Target, the NADPH-dependent F420 reductase from Streptomyces (possibly a single domain of it): MPFVNDPDIEHPWPTPWGVMPTFDPCDSDSLGEQIQRALPYTKVVKGFVTQEQTTVVDPQAVASGDHTMFIAGDHDDAKQAVTALLRSYGWTDVLDLGGIASARGMEMYAHLHSAIGFALGFGTPFGIKVMR

Starting design, a 68-residue minibinder: PSMREILERILRRNGAELVSLDEPRRVRLPDADDDDDGVLDVRIVYYRLRGFVVPVPLLADRVPLVRN

Folding the sequences together gives this model.
């Protein structure tokens, strides 16, 4: 459930779409990069984050699977394993964005994803496709 | 510190909260031979950020075949 009103949050959601939480710094670092630095023996792959959770595991339910999943990470074998996992869910268009620094854009996209979800109506399934 | 403790600290520092950390699952690389170290343990981290639950794959190094 990528958009959930969490009752543990003390402040109300201030608009139909609130201000995106920022990581500090947000343009020169990312959560993915921070996790990778803190777990140097773990091969971190940023993925899944650009999609609603139910779409991640069933991409065929949206546009007959004709949309893009993004991944980023510094380890090719780890990205291959995540790609294999994604393909087992039915993804056919997995776009490797390169190193873990590309997690910055993936994390910031969550604001656009949520804004699109609000514009279409809460709960409306959708995907994003890189036309190429 | 444990992987969970490290994740909790990093996530909280960034305004997020760890929800769960899946047990490892083994994923075989497409090009691996039967006796190759072509299997990775994949864990999925779920964290909450301003009401969103976000899954993120984490992978360890390749797991060698170890006879107990």
């Amino acid at each position: 459930m990528p958009f959930v009103n969490d009752p543990d949050i003390e402040h109300p959601w201030p608009t139909p779409w609130g201000v995106m939480p920022t990581f500090d710094p947000c343009d020169s670092d990312s959560l993915g990069e921070q996790i990778q630095r803190a777990l140097p023996y773990t091969k971190v792959v940023k993925g899944f984050v650009t999609q609603e959770q139910t779409t991640v595991v069933d991409p065929q339910a949206v546009a007959s699977g004709d949309h893009t999943m993004f991944i980023a990470g510094d380890h090719d074998d780890a990205k291959q394993a995540v790609t294999a996992l994604l393909r087992s869910y039915g993804w056919t268009d997995v776009l490797d964005l390169g190193g873990i620094a590309s997690a910055r854009g993936m994390e910031m996209y969550a604001h656009l994803h949520s804004a699109i979800g609000f514009a279409l109506g809460f709960g409306t399934p959708f995907g994003i496709k890189v036309m190429r | 510190p444990s992987m969970r403790e490290i994740l909790e600290r990093i996530l909280r520092r960034n305004g997020a909260e760890l929800v769960s950390l899946d047990e490892p699952r083994r994923v075989r690389l497409p090009d691996a031979d039967d006796d190759d170290d072509g299997v990775l343990d994949v864990r999925i981290v779920y964290y909450r950020l301003r009401g969103f639950v976000v899954p993120v794959p984490l992978l360890a190094d390749r797991v060698p075949l170890v006879r107990n």

The site combined target helices with a strand running from Lys43 to Lys46. The binder's first helix lay across target Leu31, Gln34, Ile35, Ala38 and Leu39. Its fourth strand ran beside the target strand, with a backbone hydrogen bond from binder Leu59 to target Lys43, while its neighbouring strands and loops reached the target helix bearing Ala81. All structures and binding effects here came from computation, and none was measured.

Candidate 1, Y47L, underperformed the starting design in silico. Binder Tyr47, in the third strand, had rested against target Leu31 and hydrogen-bonded to Lys46. Leucine held neither contact, probably because it is shorter and has no hydroxyl. Tyrosine stayed.

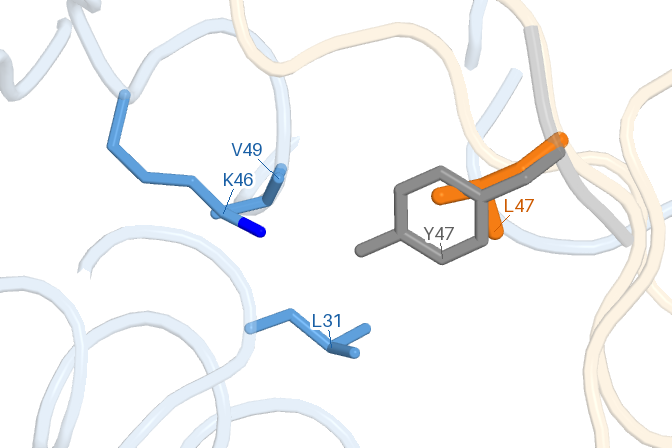
Y47L near target Leu31, Lys46 and Val49, with the old side chain gray, the new one orange and target residues blue. Here and below, any dashes link polar atoms that lie close in one sampled model; some don't hold up in repeat predictions, and the text doesn't count them.

Candidate 2, L7R, was far less likely to bind, by the model. Leu7, in the binder's helix, had sat against target Ile35 and Leu39, and with arginine there the complex had no reliable predicted arrangement. A charge was presumably too costly to bury on this greasy patch, and the edit was dropped.

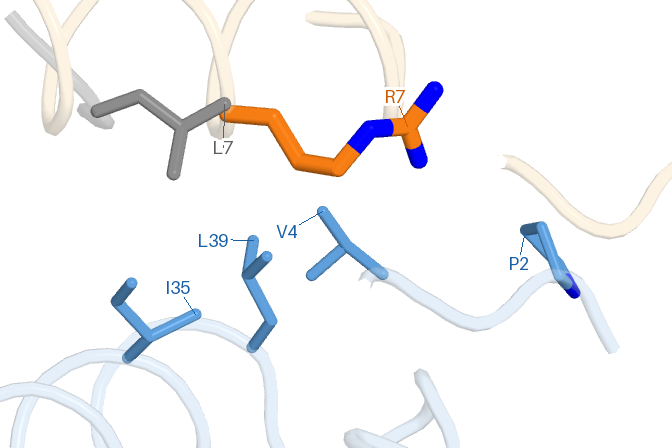
L7R with target Pro2, Val4, Ile35 and Leu39.

With I10V, candidate 3 outperformed the starting design in silico. Binder Ile10 had touched target Gln34, Ile35 and Ala38, whereas valine touched only Gln34, and the binder shifted. Lost contacts did not explain a gain, though the smaller side chain may have let the helix settle differently. This became the current lead.

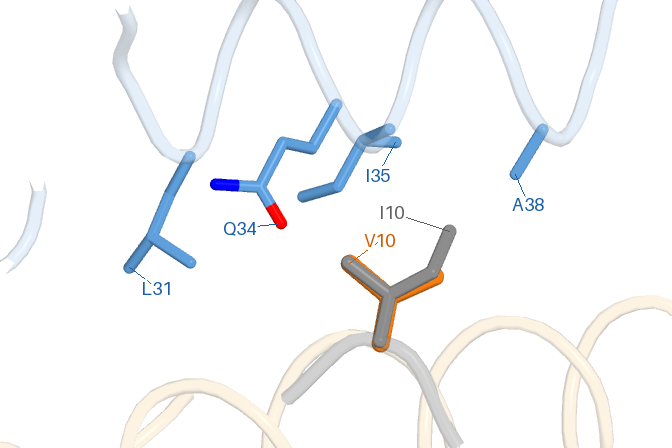
I10V with target Leu31, Gln34, Ile35 and Ala38.

Candidate 4 paired R25E with L29I and was less likely to bind than the current lead, by the model. Arg25, in the binder's second strand, had lain against target Leu85 and hydrogen-bonded to Tyr89; the shorter, acidic glutamate did neither. In the following loop, Ile29 kept target Gln80 but traded Ala81 for Asp77. Losing arginine's reach seemed the likelier cause, but the edits were not separated. Neither was kept.

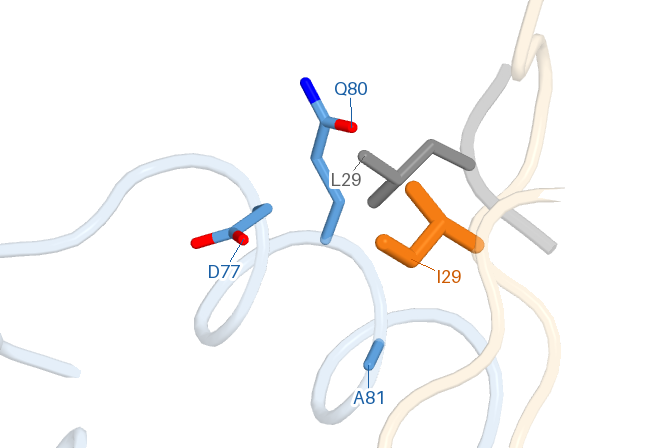
L29I with target Asp77, Gln80 and Ala81.

V10I, L11T and L29F together left candidate 5 level with the current lead in silico. In the binder's helix, Ile10 regained target Ile35, and Thr11 touched Leu31 as leucine had. The larger Phe29 added target Asp77 to Gln80 and Ala81. The binder moved, and its Ile6 left target Ala38. Gains and losses may have cancelled, and the current lead stood.

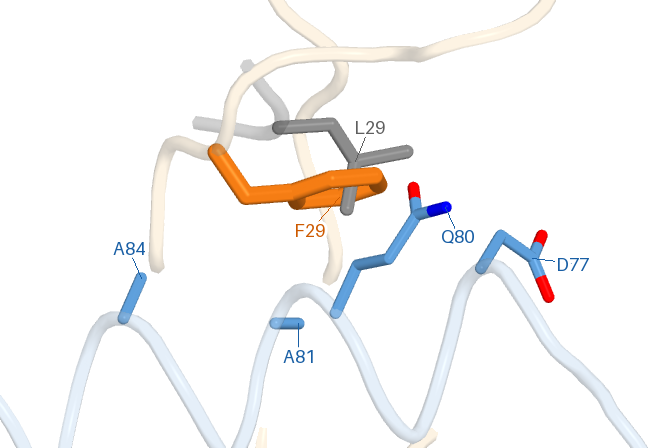
L29F with target Asp77, Gln80, Ala81 and Ala84.

Candidate 6 carried V54E and P57F, both in the fourth strand, and the model made it more likely to bind. Glu54 kept valine's contact with target Val49 and added a salt bridge to Lys46. Phe57 preserved the backbone hydrogen bond to target Val45 and the contacts with Val45 and Val82, while exchanging Gly47 and Phe48 for Leu86. As the binder shifted, its Val27 and Val42 met target Leu85, and its Tyr46 met Val56. Charge pairing and better hydrophobic filling could each have helped. Both edits entered the current lead.

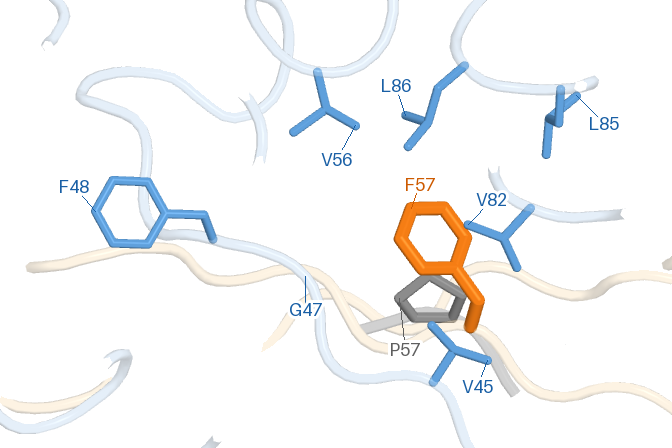
P57F with target Val45, Gly47, Phe48, Val56, Val82, Leu85 and Leu86.

Candidate 7 combined L7P, L49Y and D61E and underperformed by a wide margin in silico. Binder Pro7 kept target Leu39 but lost Ile35, and proline, lacking a backbone NH, tends to disrupt a helix. Tyr49 settled against target Leu31, which leucine had only grazed, and hydrogen-bonded to the Asp24 backbone. Glu61 formed a salt bridge with target Lys43 but came near the like charge of Asp77. Binder Arg25 also lost its bond to target Tyr89. Proline was the main suspect, and all three edits were discarded.

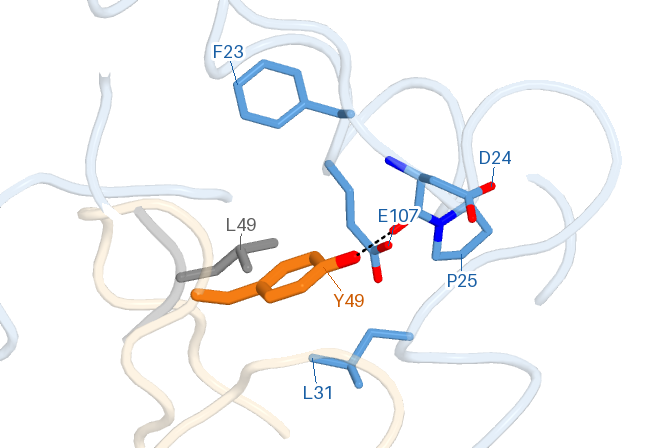
L49Y with target Phe23, Asp24, Pro25, Leu31 and Glu107.

Candidate 8, with L49K, F52N and D61N, outperformed the current lead in silico. Binder Phe52, early in the fourth strand, had lain against target Trp13, Val49, His113 and Ser114. Asparagine kept Val49 and hydrogen-bonded to Ser114 and the Ala110 backbone, suggesting that a small amide suited this partly polar spot. Binder Lys49 only brushed target Asp24, Pro25 and Leu31, and Asn61 stayed marginal at Lys43. Both still made the binder less negative near acidic target residues, so credit could not be assigned. All three were carried forward.

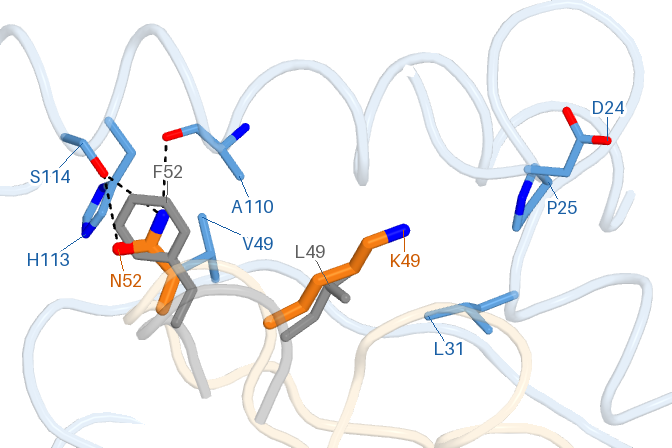
F52N and L49K with target Asp24, Pro25, Leu31, Val49, Ala110, His113 and Ser114.

V27A, P55E and L59N made candidate 9 much less likely to bind, by the model. Binder Ala27 still reached target Ala81 but no longer Leu85. Glu55 exchanged proline's nonpolar contact with target Phe48 for a hydrogen bond to its backbone. Asn59 added a bond to the target Lys43 backbone but lost Val82. The strands stayed paired, so the new hydrogen bonds apparently could not repay the lost hydrophobic contact. The current lead was unchanged.

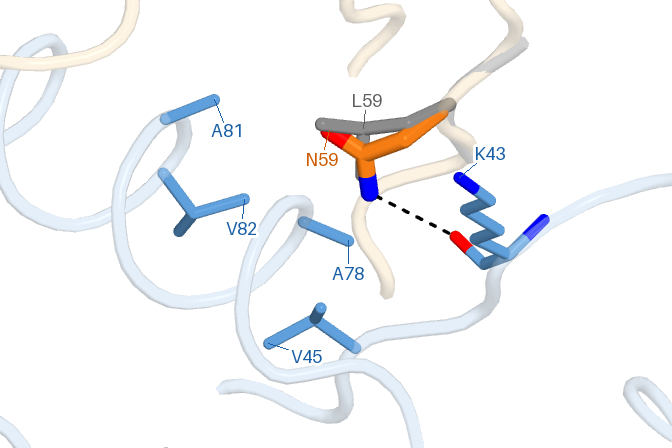
L59N with target Lys43, Val45, Ala78, Ala81 and Val82.

Candidate 10 introduced Y46E, V56R and L59V and underperformed in silico. Binder Tyr46 had covered target Gln53 and Val56, while glutamate only hydrogen-bonded to Gln53. Binder Val56 had touched target Lys46, but arginine found no lasting partner, perhaps repelled by that lysine. Val59 lost leucine's contacts with target Ala78 and Val82 and its backbone bond to Lys43. The binder shifted, with that end of the strand apparently loosened, and the edits were set aside.

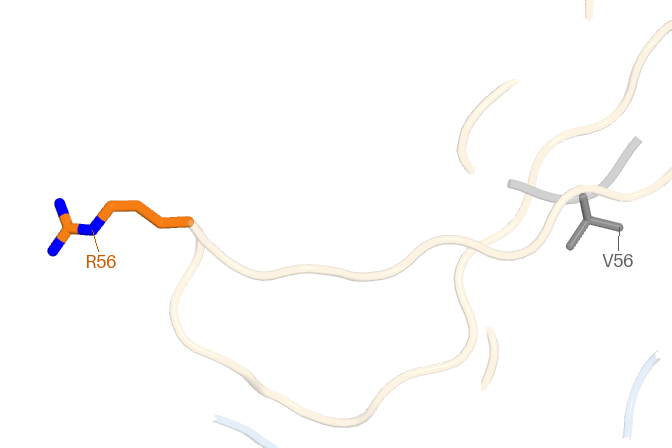
V56R, with the old binder superposed on the new pose and no target residue near enough to draw.

For candidate 11, the edits were L7P, R9K and Y47K, and binding was far less likely, by the model. No dependable complex emerged. Binder Arg9 had no stable target partner to lose, but Leu7 had covered target Ile35 and Leu39, and Tyr47 had met Leu31 and Lys46. Replacing either had already hurt the prediction, so they were the probable causes. None of the edits was kept.

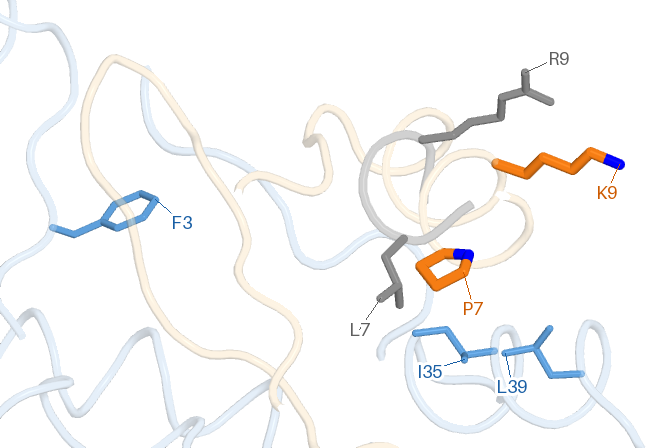
L7P and R9K with target Phe3, Ile35 and Leu39.

Candidate 12, Y46R with F57V, underperformed the current lead in silico. Binder Arg46 only skimmed target Gln53 and lost Val56. Phe57 had filled the space among target Val45, Val82, Leu85 and Leu86; in a shifted pose, valine touched only Lys46, and the backbone bond to Val45 was gone. Valine was probably too small for that pocket, though both edits removed a ring. Both were dropped.

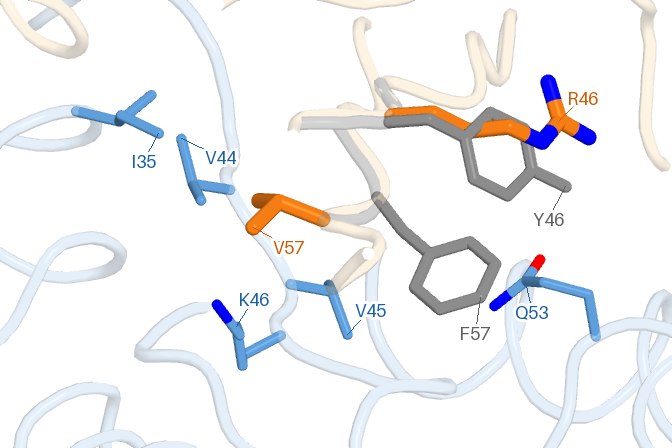
F57V and Y46R with target Ile35, Val44, Val45, Lys46 and Gln53, the old binder superposed on the new pose.

The model rated candidate 13, bearing L40N, E54P and N61S, far less likely to bind. The binder took up a different pose in which no edited residue held a target contact. Its Leu40 and Asn61 had been peripheral, whereas Glu54 had paired with target Lys46 and touched Val49. Proline removed that charge and may have distorted the strand. The current lead was retained.

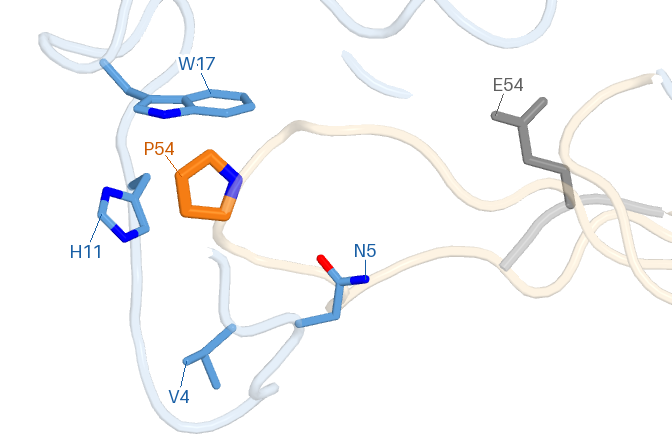
E54P with target Val4, Asn5, His11 and Trp17, the old binder superposed on the new pose.

R12Y and V56I, in candidate 14, made no clear difference in silico. Binder position 12 stayed out of contact as either residue, and binder Ile56 met target Lys46 just as valine had. Swapping one branched hydrophobic side chain for another seemed tolerated, but neither edit was adopted.

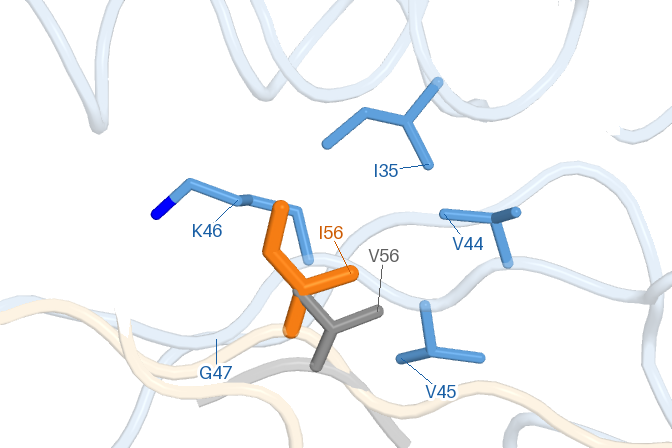
V56I with target Ile35, Val44, Val45, Lys46 and Gly47.

Candidate 15 brought together K49I, E54V and F57V and was less likely to bind, by the model. Binder Ile49 lost lysine's faint contacts, and Val54 lost target Val49 and the salt bridge to Lys46. Val57 left the hydrophobic pocket and merely grazed target Phe48 as the binder shifted. This again pointed to the value of Glu54 and Phe57, without separating them, and the current lead stayed.

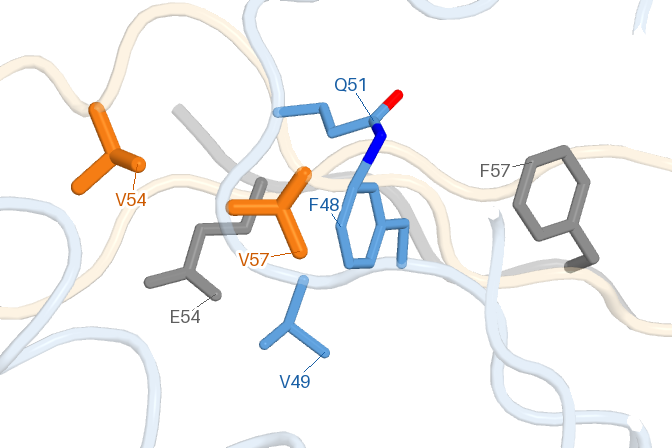
F57V and E54V with target Phe48, Val49 and Gln51, the old binder superposed on the new pose.

Candidate 16, with R13E and Y46Q, performed about as well as the current lead in silico. Binder Arg13 had only brushed target Gln34, so glutamate had little to lose. Binder Gln46 gave up target Val56 but stayed against Gln53 and hydrogen-bonded to its backbone. A ring at position 46 therefore seemed dispensable. The edits were not carried forward.

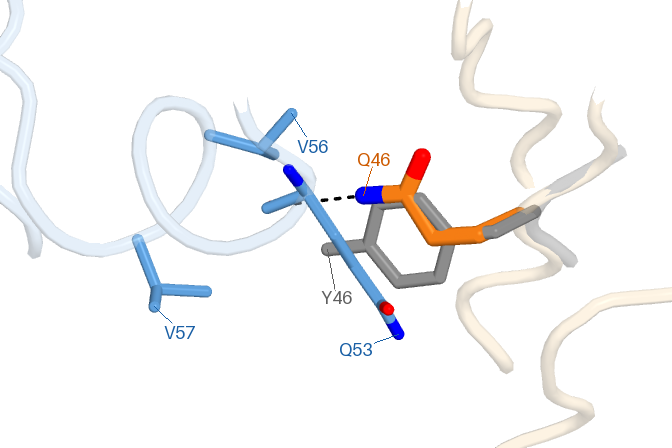
Y46Q with target Gln53, Val56 and Val57.

The best design was candidate 8, which held I10V, L49K, F52N, V54E, P57F and D61N. It had a confidently predicted interface and was far more likely to bind than the starting design, by the model.

Final design: PSMREILERVLRRNGAELVSLDEPRRVRLPDADDDDDGVLDVRIVYYRKRGNVEPVFLLANRVPLVRN

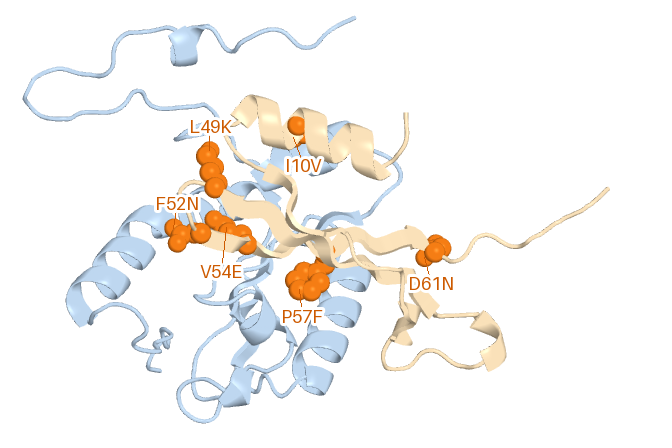
The whole final complex, with the target pale blue, the binder pale orange and side chains that differ from the start as orange spheres.

The predictions favored a binder strand paired with the target backbone at Lys43, Val45 and Gly47, with nonpolar side chains alongside: binder Phe57 among target Val45, Val82, Leu85 and Leu86, binder Leu59 against Ala78 and Val82, and binder Pro55 against Phe48. Binder position 56 accepted valine or isoleucine. On the binder's helix, they favored leucine at 7 for target Ile35 and Leu39, and the smaller valine at 10.

The favored polar residues each had a specific partner: binder Glu54 with target Lys46, binder Asn52 with Ser114 and the Ala110 backbone, and binder Arg25 with Tyr89. Binder Tyr47 was best kept, spanning target Leu31 and Lys46. The predictions went against arginine at binder position 7 and leucine at 47, and against designs with proline at 7 or 54, valine at 57, or valine or asparagine at 59. Only the preferences at 7, 10 and 47 rested on single edits; the rest were inferred from combinations.